# Reshaping a minibinder against a Streptomyces ArsR-type protein

The starting design was a helical minibinder of 79 residues that rested its third and fourth helices against the target, an HTH arsR-type domain-containing protein from Streptomyces.

Target sequence: MHAVQEPPDVVFLPVRTTTAPFEDAEVGAMVAMLKTLGGPIRVRLLQTLALQELSVGELTERVGVHYAAVSQSLTRLRAAGLVTARRSGNRLLYRTTNPHLPSLLATVLHLAAHAAPPEPDNLRDHH

Starting binder: MEEMKRALREFGERNPPLARLARAAYDELDRGGLSLEEIIDALPEEAAEVVREENPSDEQLFAFFSMINRRYDRIARRQ

Backbone model:
């Protein structure tokens, strides 16, 4: 019955973020994941695969990069558990594994877009 | 075909973290799956395991796939 606007206190389990520091192993895993995601080809592959399963050849066409770069990037993403592949006939089709990945990428994009000041001199009109 | 097998052996010697992956590609050539896509499609599980276990550099991985792609082009043209 929240008639107006709903704050984001939707069960994001703030207990874990407020009651204890991350363990060292968790921090290490987070850093490794961020490093894996920190490539433009990898980001484009993940965005493309979030929409449908595709082969390496199809990804090469869609992303517009060299076949070796796609293969190298998919290998990194698969090793990190971010994509998986299944055989379909005589081809291998890739897909993303984690349904939260698109939301994460969108959040990172939002942060990147808002990290720069709105204007260098703070005199921009605020409408 | 024998040119590619020799190249894979030499690559594995020069790039120890990828020696297992180079051997897996060598074995796929022996099985006779000859299209580039067939060879590459046979490797992803081994490649992922090698990356997790050996942590090769991005440059090493790129060089591996570039070598296969370039040399496969030569094999395909001879047919």
């Amino acid at each position: 019955m929240h008639a107006v606007q709903e704050p984001p206190d939707v069960v994001f389990l703030p207990v874990r973020t407020t009651t204890a520091p991350f363990e060292d192993a968790e921090v290490g895993a987070m850093v490794a994941m961020l490093k894996t995601l920190g490539g433009p080809i990898r980001v484009r592959l993940l965005q493309t695969l979030a929409l449908q399963e595709l082969s390496v050849g199809e990804l090469t066409e869609r992303v517009g990069v060299h076949y070796a770069a796609v293969s190298q990037s998919l290998t990194r993403l698969r090793a990190a558990g971010l994509v998986t592949a299944r055989r379909s006939g005589n081809r291998l089709l890739y897909r993303t594994t984690n349904p939260h990945l698109p939301s994460l990428l969108a959040t990172v994009l939002h942060l990147a877009a808002h990290a720069a000041p709105p204007e260098p001199d703070n005199l921009r009109d605020h409408h | 075909m024998e040119e590619m097998k020799r190249a894979l052996r030499e690559f594995g010697e020069r790039n120890p973290p990828l020696a297992r992956l180079a051997r897996a590609a060598y074995d796929e050539l022996d099985r006779g799956g000859l299209s580039l896509e067939e060879i590459i499609d046979a490797l992803p599980e081994e490649a992922a395991e090698v990356v997790r276990e050996e942590n090769p550099s991005d440059e090493q991985l790129f060089a591996f796939f570039s070598m296969i792609n370039r040399r496969y082009d030569r094999i395909a043209r001879r047919q």

From the binder's fourth helix, Leu61, Phe62 and Phe65 lay along a target helix between Ala68 and Arg76, while Asp58 formed salt bridges with the target's Arg42 and Arg76. From the third helix, Pro44, Glu45 and Ala48 gathered around target Arg78, and Asp41 reached a target strand at Leu92.

All structures and binding outcomes here were computed predictions, with nothing measured. Each trial altered the best design so far, called the reference, and was compared with it.

## Trial 1: Positions 37 and 58

Changing binder glutamate 37 to tryptophan and aspartate 58 to glutamine was predicted to be very damaging. Glu37 had only grazed the target, whereas Asp58 had paired with target Arg42 and Arg76. The variant could not be placed reliably. Losing the charge at 58 may have hurt, but so may the bulk added at 37.

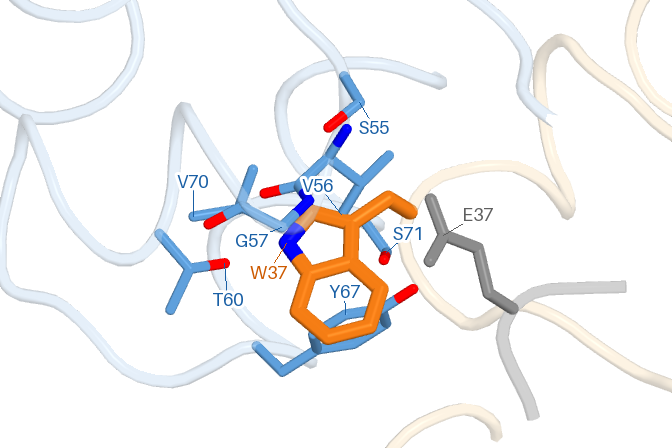
Glutamate 37 to tryptophan, overlaid on the earlier pose near target Ser55, Val56 and Tyr67, with the old side chain gray, the new one orange and target residues blue. Dashes in these pictures mark polar contacts in a single prediction; some don't hold up in repeat predictions, and the text doesn't count them.

## Trial 2: Positions 44 and 58

With proline 44 and aspartate 58 both changed to glutamate, the binder was predicted to bind worse. Pro44 had rested against target Arg78 and Leu92, and its replacement put a charge where a compact nonpolar ring had been. Position 58 kept its charge but grew longer. No dependable complex emerged, and neither substitution could be singled out.

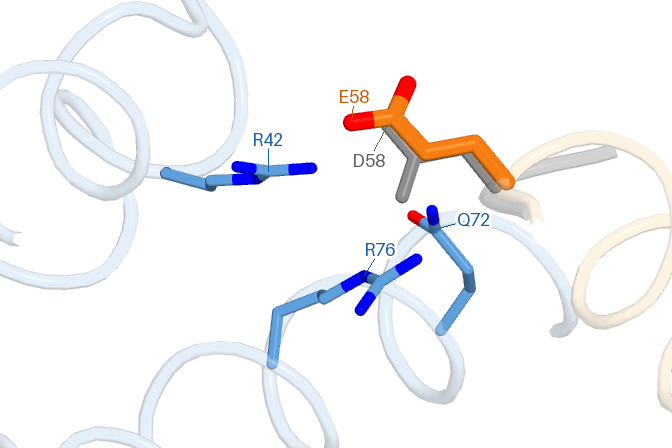
Aspartate 58 to glutamate, overlaid on the earlier pose beside target Arg42, Gln72 and Arg76.

## Trial 3: Position 65

The substitution of binder phenylalanine 65 to methionine underperformed in silico. The ring had covered target Ala68, Ser71 and Gln72, and without it the binder's placement became uncertain. Methionine is also hydrophobic, so this surface may prefer a broad, rigid ring to a flexible chain.

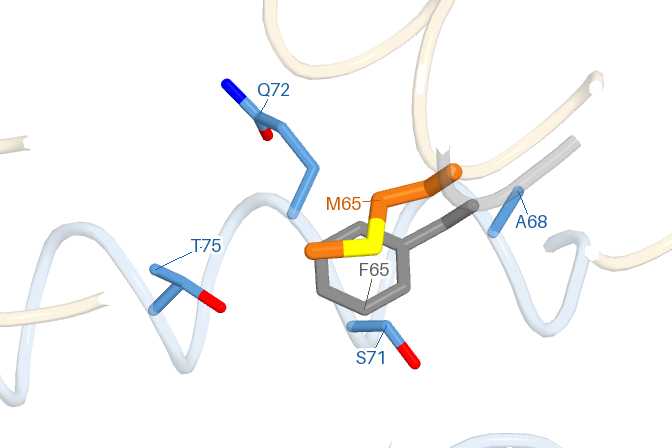
Phenylalanine 65 to methionine, with target Ala68, Ser71, Gln72 and Thr75.

## Trial 4: Position 45

Changing binder glutamate 45 to leucine gave a design predicted to bind far more tightly. A salt bridge with target Arg78 gave way to packing against the same residue. Arginine has a hydrocarbon stem beneath its charged tip, and covering it may have been worth more than an ion pair competing with water.

Elsewhere, binder Ile40 and Asp41 gained backbone hydrogen bonds to target Tyr67 and Tyr94, respectively, while Asp58 lost its bridge to target Arg42. The Leu45 design became the reference.

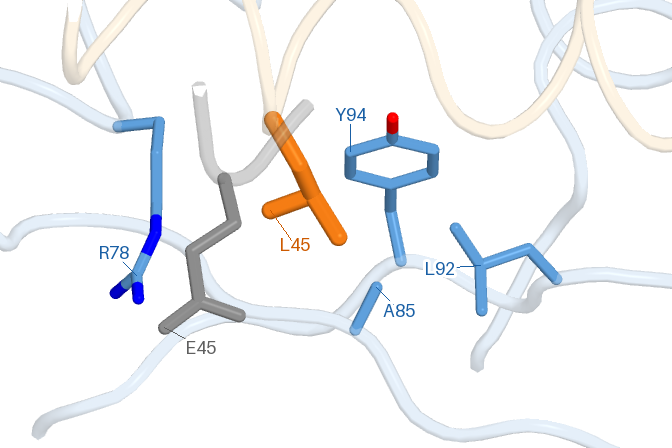
Glutamate 45 to leucine, among target Arg78, Ala85, Leu92 and Tyr94.

## Trial 5: Position 66

The binder was predicted to bind much more weakly after a change of serine 66 to valine. Serine had merely brushed target Ala68, and the variant had no trustworthy pose, so the contacts offered little explanation. Valine's branched shape may have fitted poorly in this helix.

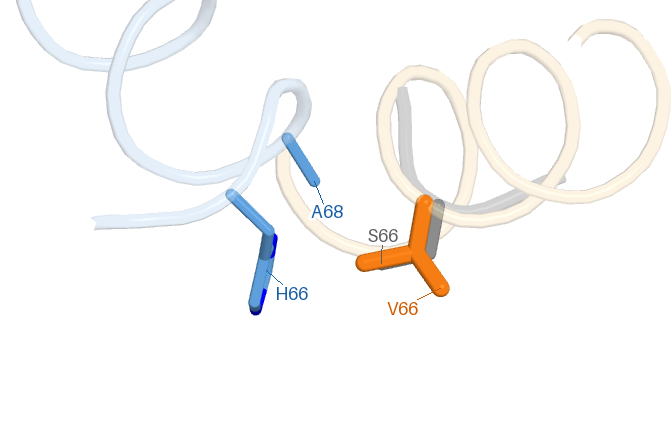
Serine 66 to valine, overlaid on the earlier pose near target His66 and Ala68.

## Trial 6: Positions 34 and 61

Together, binder leucine 34 to isoleucine and leucine 61 to glutamine underperformed badly in silico. Leu34 sat in a loop without lasting target contact, while Leu61 lay against target Gln72 and Thr75. Making position 61 polar was a plausible cause, though the paired substitutions and an uncertain pose left that unproven.

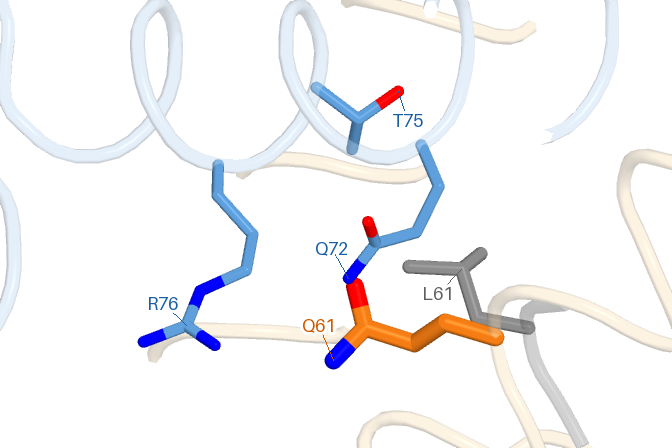
Leucine 61 to glutamine, facing target Gln72, Thr75 and Arg76.

## Trial 7: Positions 61 and 65

Changing binder leucine 61 to arginine and phenylalanine 65 to glutamate was predicted to be severely damaging. Between them, the original side chains had covered the target helix from Tyr67 to Thr75. The variant found no convincing placement, probably because charged groups, which are costly to bury, had replaced a hydrophobic patch.

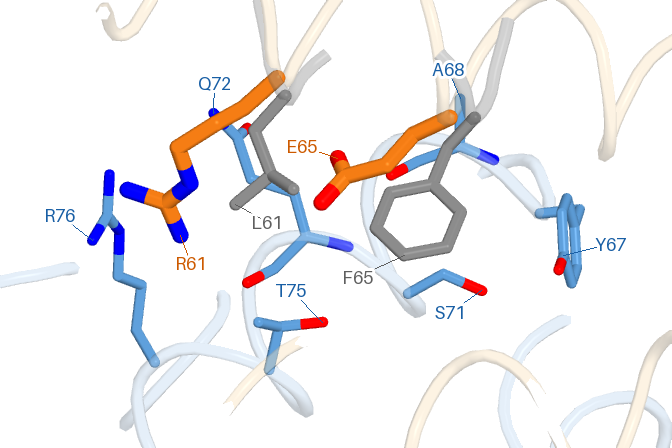
Leucine 61 to arginine and phenylalanine 65 to glutamate, overlaid on the earlier pose along target Tyr67, Ala68, Gln72 and Thr75.

## Trial 8: Position 43

A binder carrying leucine 43 to phenylalanine was predicted to bind far worse. Leucine had skimmed target Tyr67, and phenylalanine made no consistent target contact. Binder Ile40 lost its backbone hydrogen bond to that tyrosine and Phe62 left target Gln72, although Leu61 gained contact with target Arg76. The larger ring may have disturbed the binder's own packing.

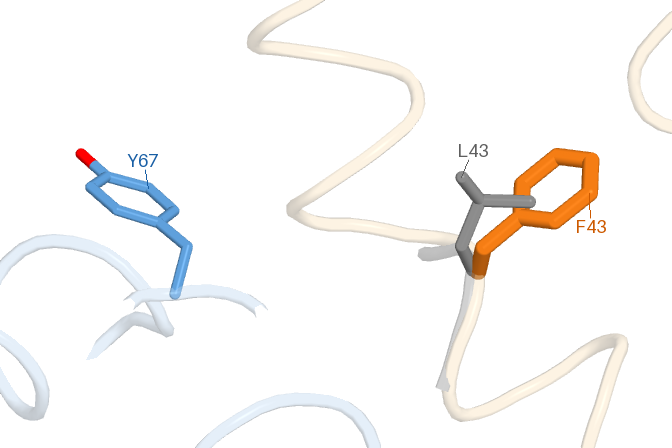
Leucine 43 to phenylalanine, near target Tyr67.

## Trial 9: Position 58

On its own, binder aspartate 58 to glutamate greatly underperformed the reference in silico. Glutamate kept the salt bridge with target Arg76 and the backbone hydrogen bond to target Gln72, and even added hydrogen bonding to the latter. These contacts did not explain the result, which suggested that charge alone was insufficient here.

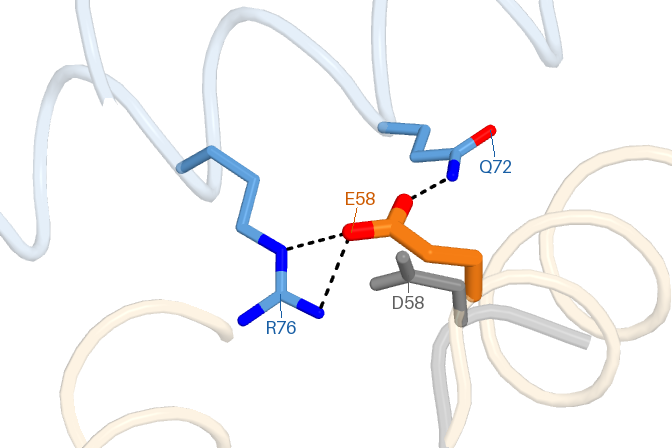
Aspartate 58 to glutamate, with target Gln72 and Arg76.

## Trial 10: Positions 48 and 66

Much weaker binding was predicted for binder alanine 48 to valine combined with serine 66 to glutamate. Valine touched target Arg78 and Ala79 just as alanine had, and Glu66 only grazed target His66 and Ala68. Binder Pro44 gained a backbone hydrogen bond to target Thr75 but left target Tyr94, and binder Phe62 left target Gln72. Either substitution could have shifted the fit.

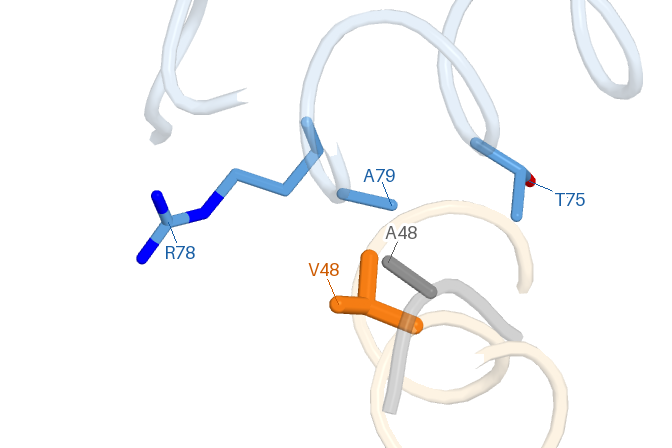
Alanine 48 to valine, against target Thr75, Arg78 and Ala79.

## Trial 11: Position 45

Taking binder leucine 45 to serine was predicted to be highly damaging. Serine made a hydrogen bond to target Tyr94 but gave up the packing against Arg78, and binder Ile40 and Phe65 lost interactions with target Tyr67. With both glutamate and serine trailing leucine, this position appeared to favor nonpolar bulk.

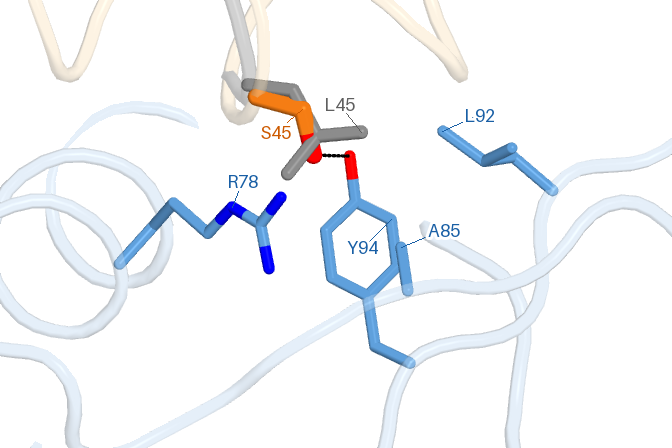
Leucine 45 to serine, among target Arg78, Ala85, Leu92 and Tyr94.

## Trial 12: Position 69

With asparagine 69 changed to tyrosine, the binder was predicted to bind better. Asparagine had touched only target Tyr67. Tyrosine also reached target Ala68 and Ser71 and formed a hydrogen bond with the serine. A broad ring with a polar tip seemed to suit this partly polar surface, even though binder Ile40 and Phe65 lost interactions with target Tyr67. The reference now carried Leu45 and Tyr69.

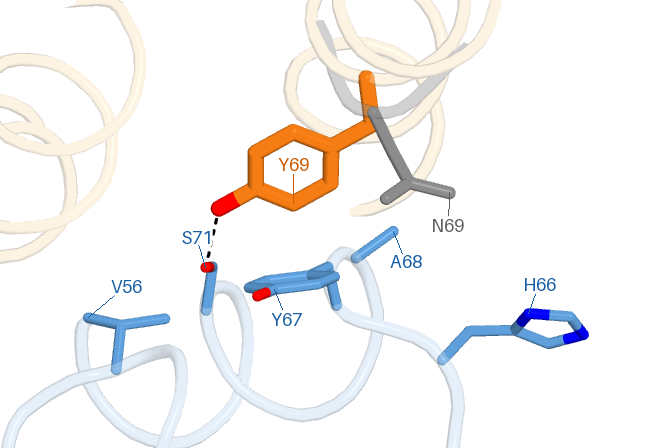
Asparagine 69 to tyrosine, beside target His66, Tyr67, Ala68 and Ser71.

## Trial 13: Position 44

Binder proline 44 to isoleucine underperformed by a wide margin in silico. In the reference, proline nestled against target Ser71, Leu74 and Tyr94. Isoleucine is nonpolar too, yet the variant could not be positioned with confidence. Removing proline's constraint on the backbone may have altered how the third helix sat.

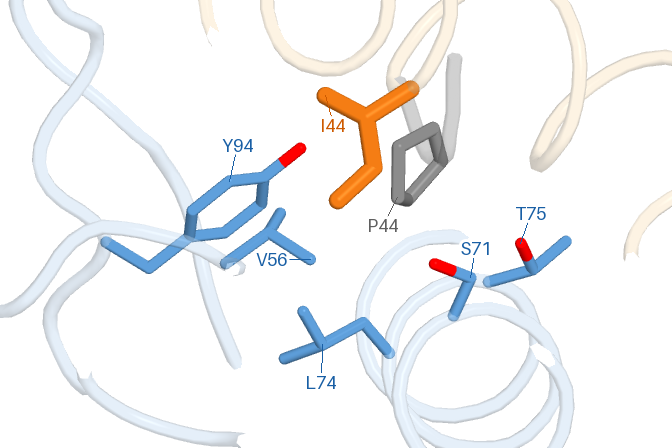
Proline 44 to isoleucine, overlaid on the earlier pose near target Ser71, Leu74 and Tyr94.

## Trial 14: Position 48

Changing binder alanine 48 to glutamate produced a design predicted to bind far more weakly. Glutamate formed a salt bridge with target Arg78 but no longer touched Ala79. Binder Arg52 also left that alanine, and Asp41 lost a salt bridge with target Arg91. In this setting, the new ion pair and restored contacts with target Tyr67 apparently did not cover the losses.

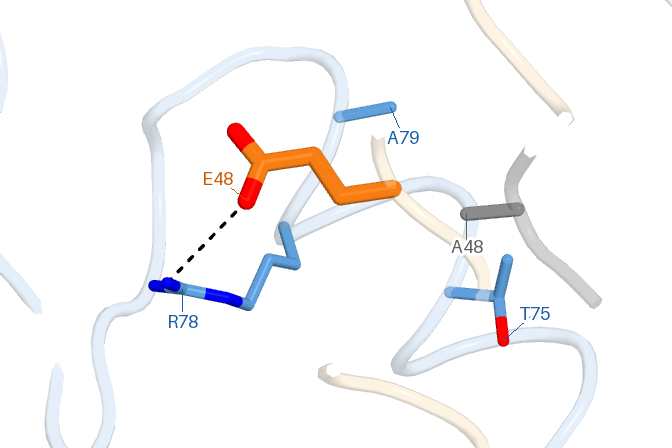
Alanine 48 to glutamate, with target Thr75, Arg78 and Ala79.

## Trial 15: Position 48

Binder alanine 48 to lysine was predicted to be strongly damaging. Lysine still lay against target Arg78 but lost Ala79, and it brought a positive charge close to the arginine's own. Repulsion probably contributed. Binder Glu38, Asp41 and Ala47 also lost interactions with target Asn90, Arg91 and Thr75, respectively.

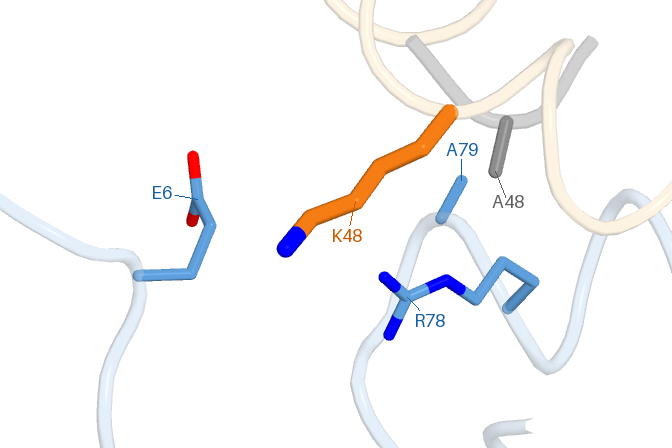
Alanine 48 to lysine, with the old binder overlaid on the new pose near target Glu6, Arg78 and Ala79.

## Trial 16: Positions 44 and 48

Combining binder proline 44 to isoleucine with alanine 48 to glutamate outperformed the reference in silico. Isoleucine took over proline's contacts with target Ser71, Leu74 and Tyr94, while glutamate formed a salt bridge with target Arg78. Binder Leu45 moved from that arginine to target Leu92, and binder Glu37 gained packing against target Val56.

Each substitution alone had fared far worse against the same reference, so the predicted benefit belonged to the pair. Perhaps replacing proline let the helix settle so that Glu48 could engage the arginine while Leu45 found a hydrophobic partner. Both were kept.

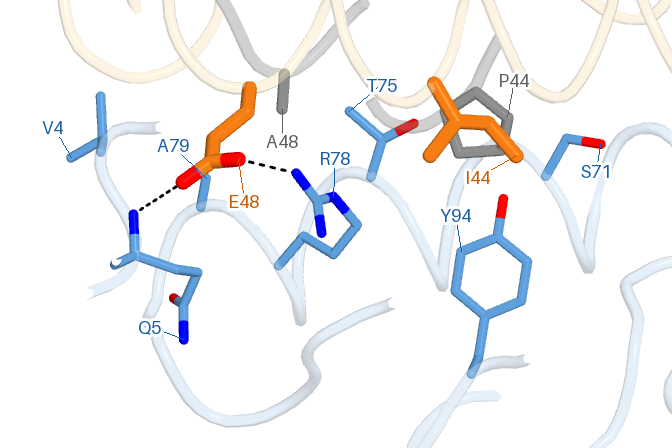
Proline 44 to isoleucine and alanine 48 to glutamate, with target Ser71, Thr75, Arg78, Ala79 and Tyr94.

## The resulting design

The best design carried Ile44, Leu45, Glu48 and Tyr69. It was predicted to bind far better than the starting design, with a confidently modeled interface.

Final binder: MEEMKRALREFGERNPPLARLARAAYDELDRGGLSLEEIIDALILEAEEVVREENPSDEQLFAFFSMIYRRYDRIARRQ

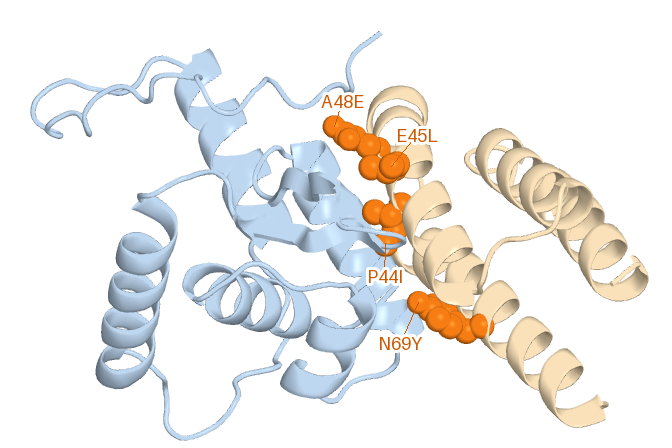
The whole final complex, with the target pale blue, the binder pale orange and the side chains that differ from the start as orange spheres.

## What this target wants from a binder

Along the target helix from Tyr67 to Arg76, the predictions favored a hydrophobic and aromatic binder face: leucine at 61, phenylalanine at 65 and tyrosine at 69, alongside Phe62, which was never varied. At one end of that face, they preferred a short aspartate at 58, near target Arg42 and Arg76.

On the binder's third helix, they favored leucine at 45, within reach of target Arg78 and Leu92. Binder positions 44 and 48 were best chosen together, with isoleucine and glutamate ahead of proline and alanine, and either mixed pairing far behind.

The predictions argued against a positive charge beside target Arg78, a longer acid at binder position 58 and a flexible replacement for Phe65. Polar or charged residues at binder positions 61 and 65 also looked unfavorable, though they were tested only in combinations. Even at the interface's edge, added bulk at binder position 43 or 66 was best avoided.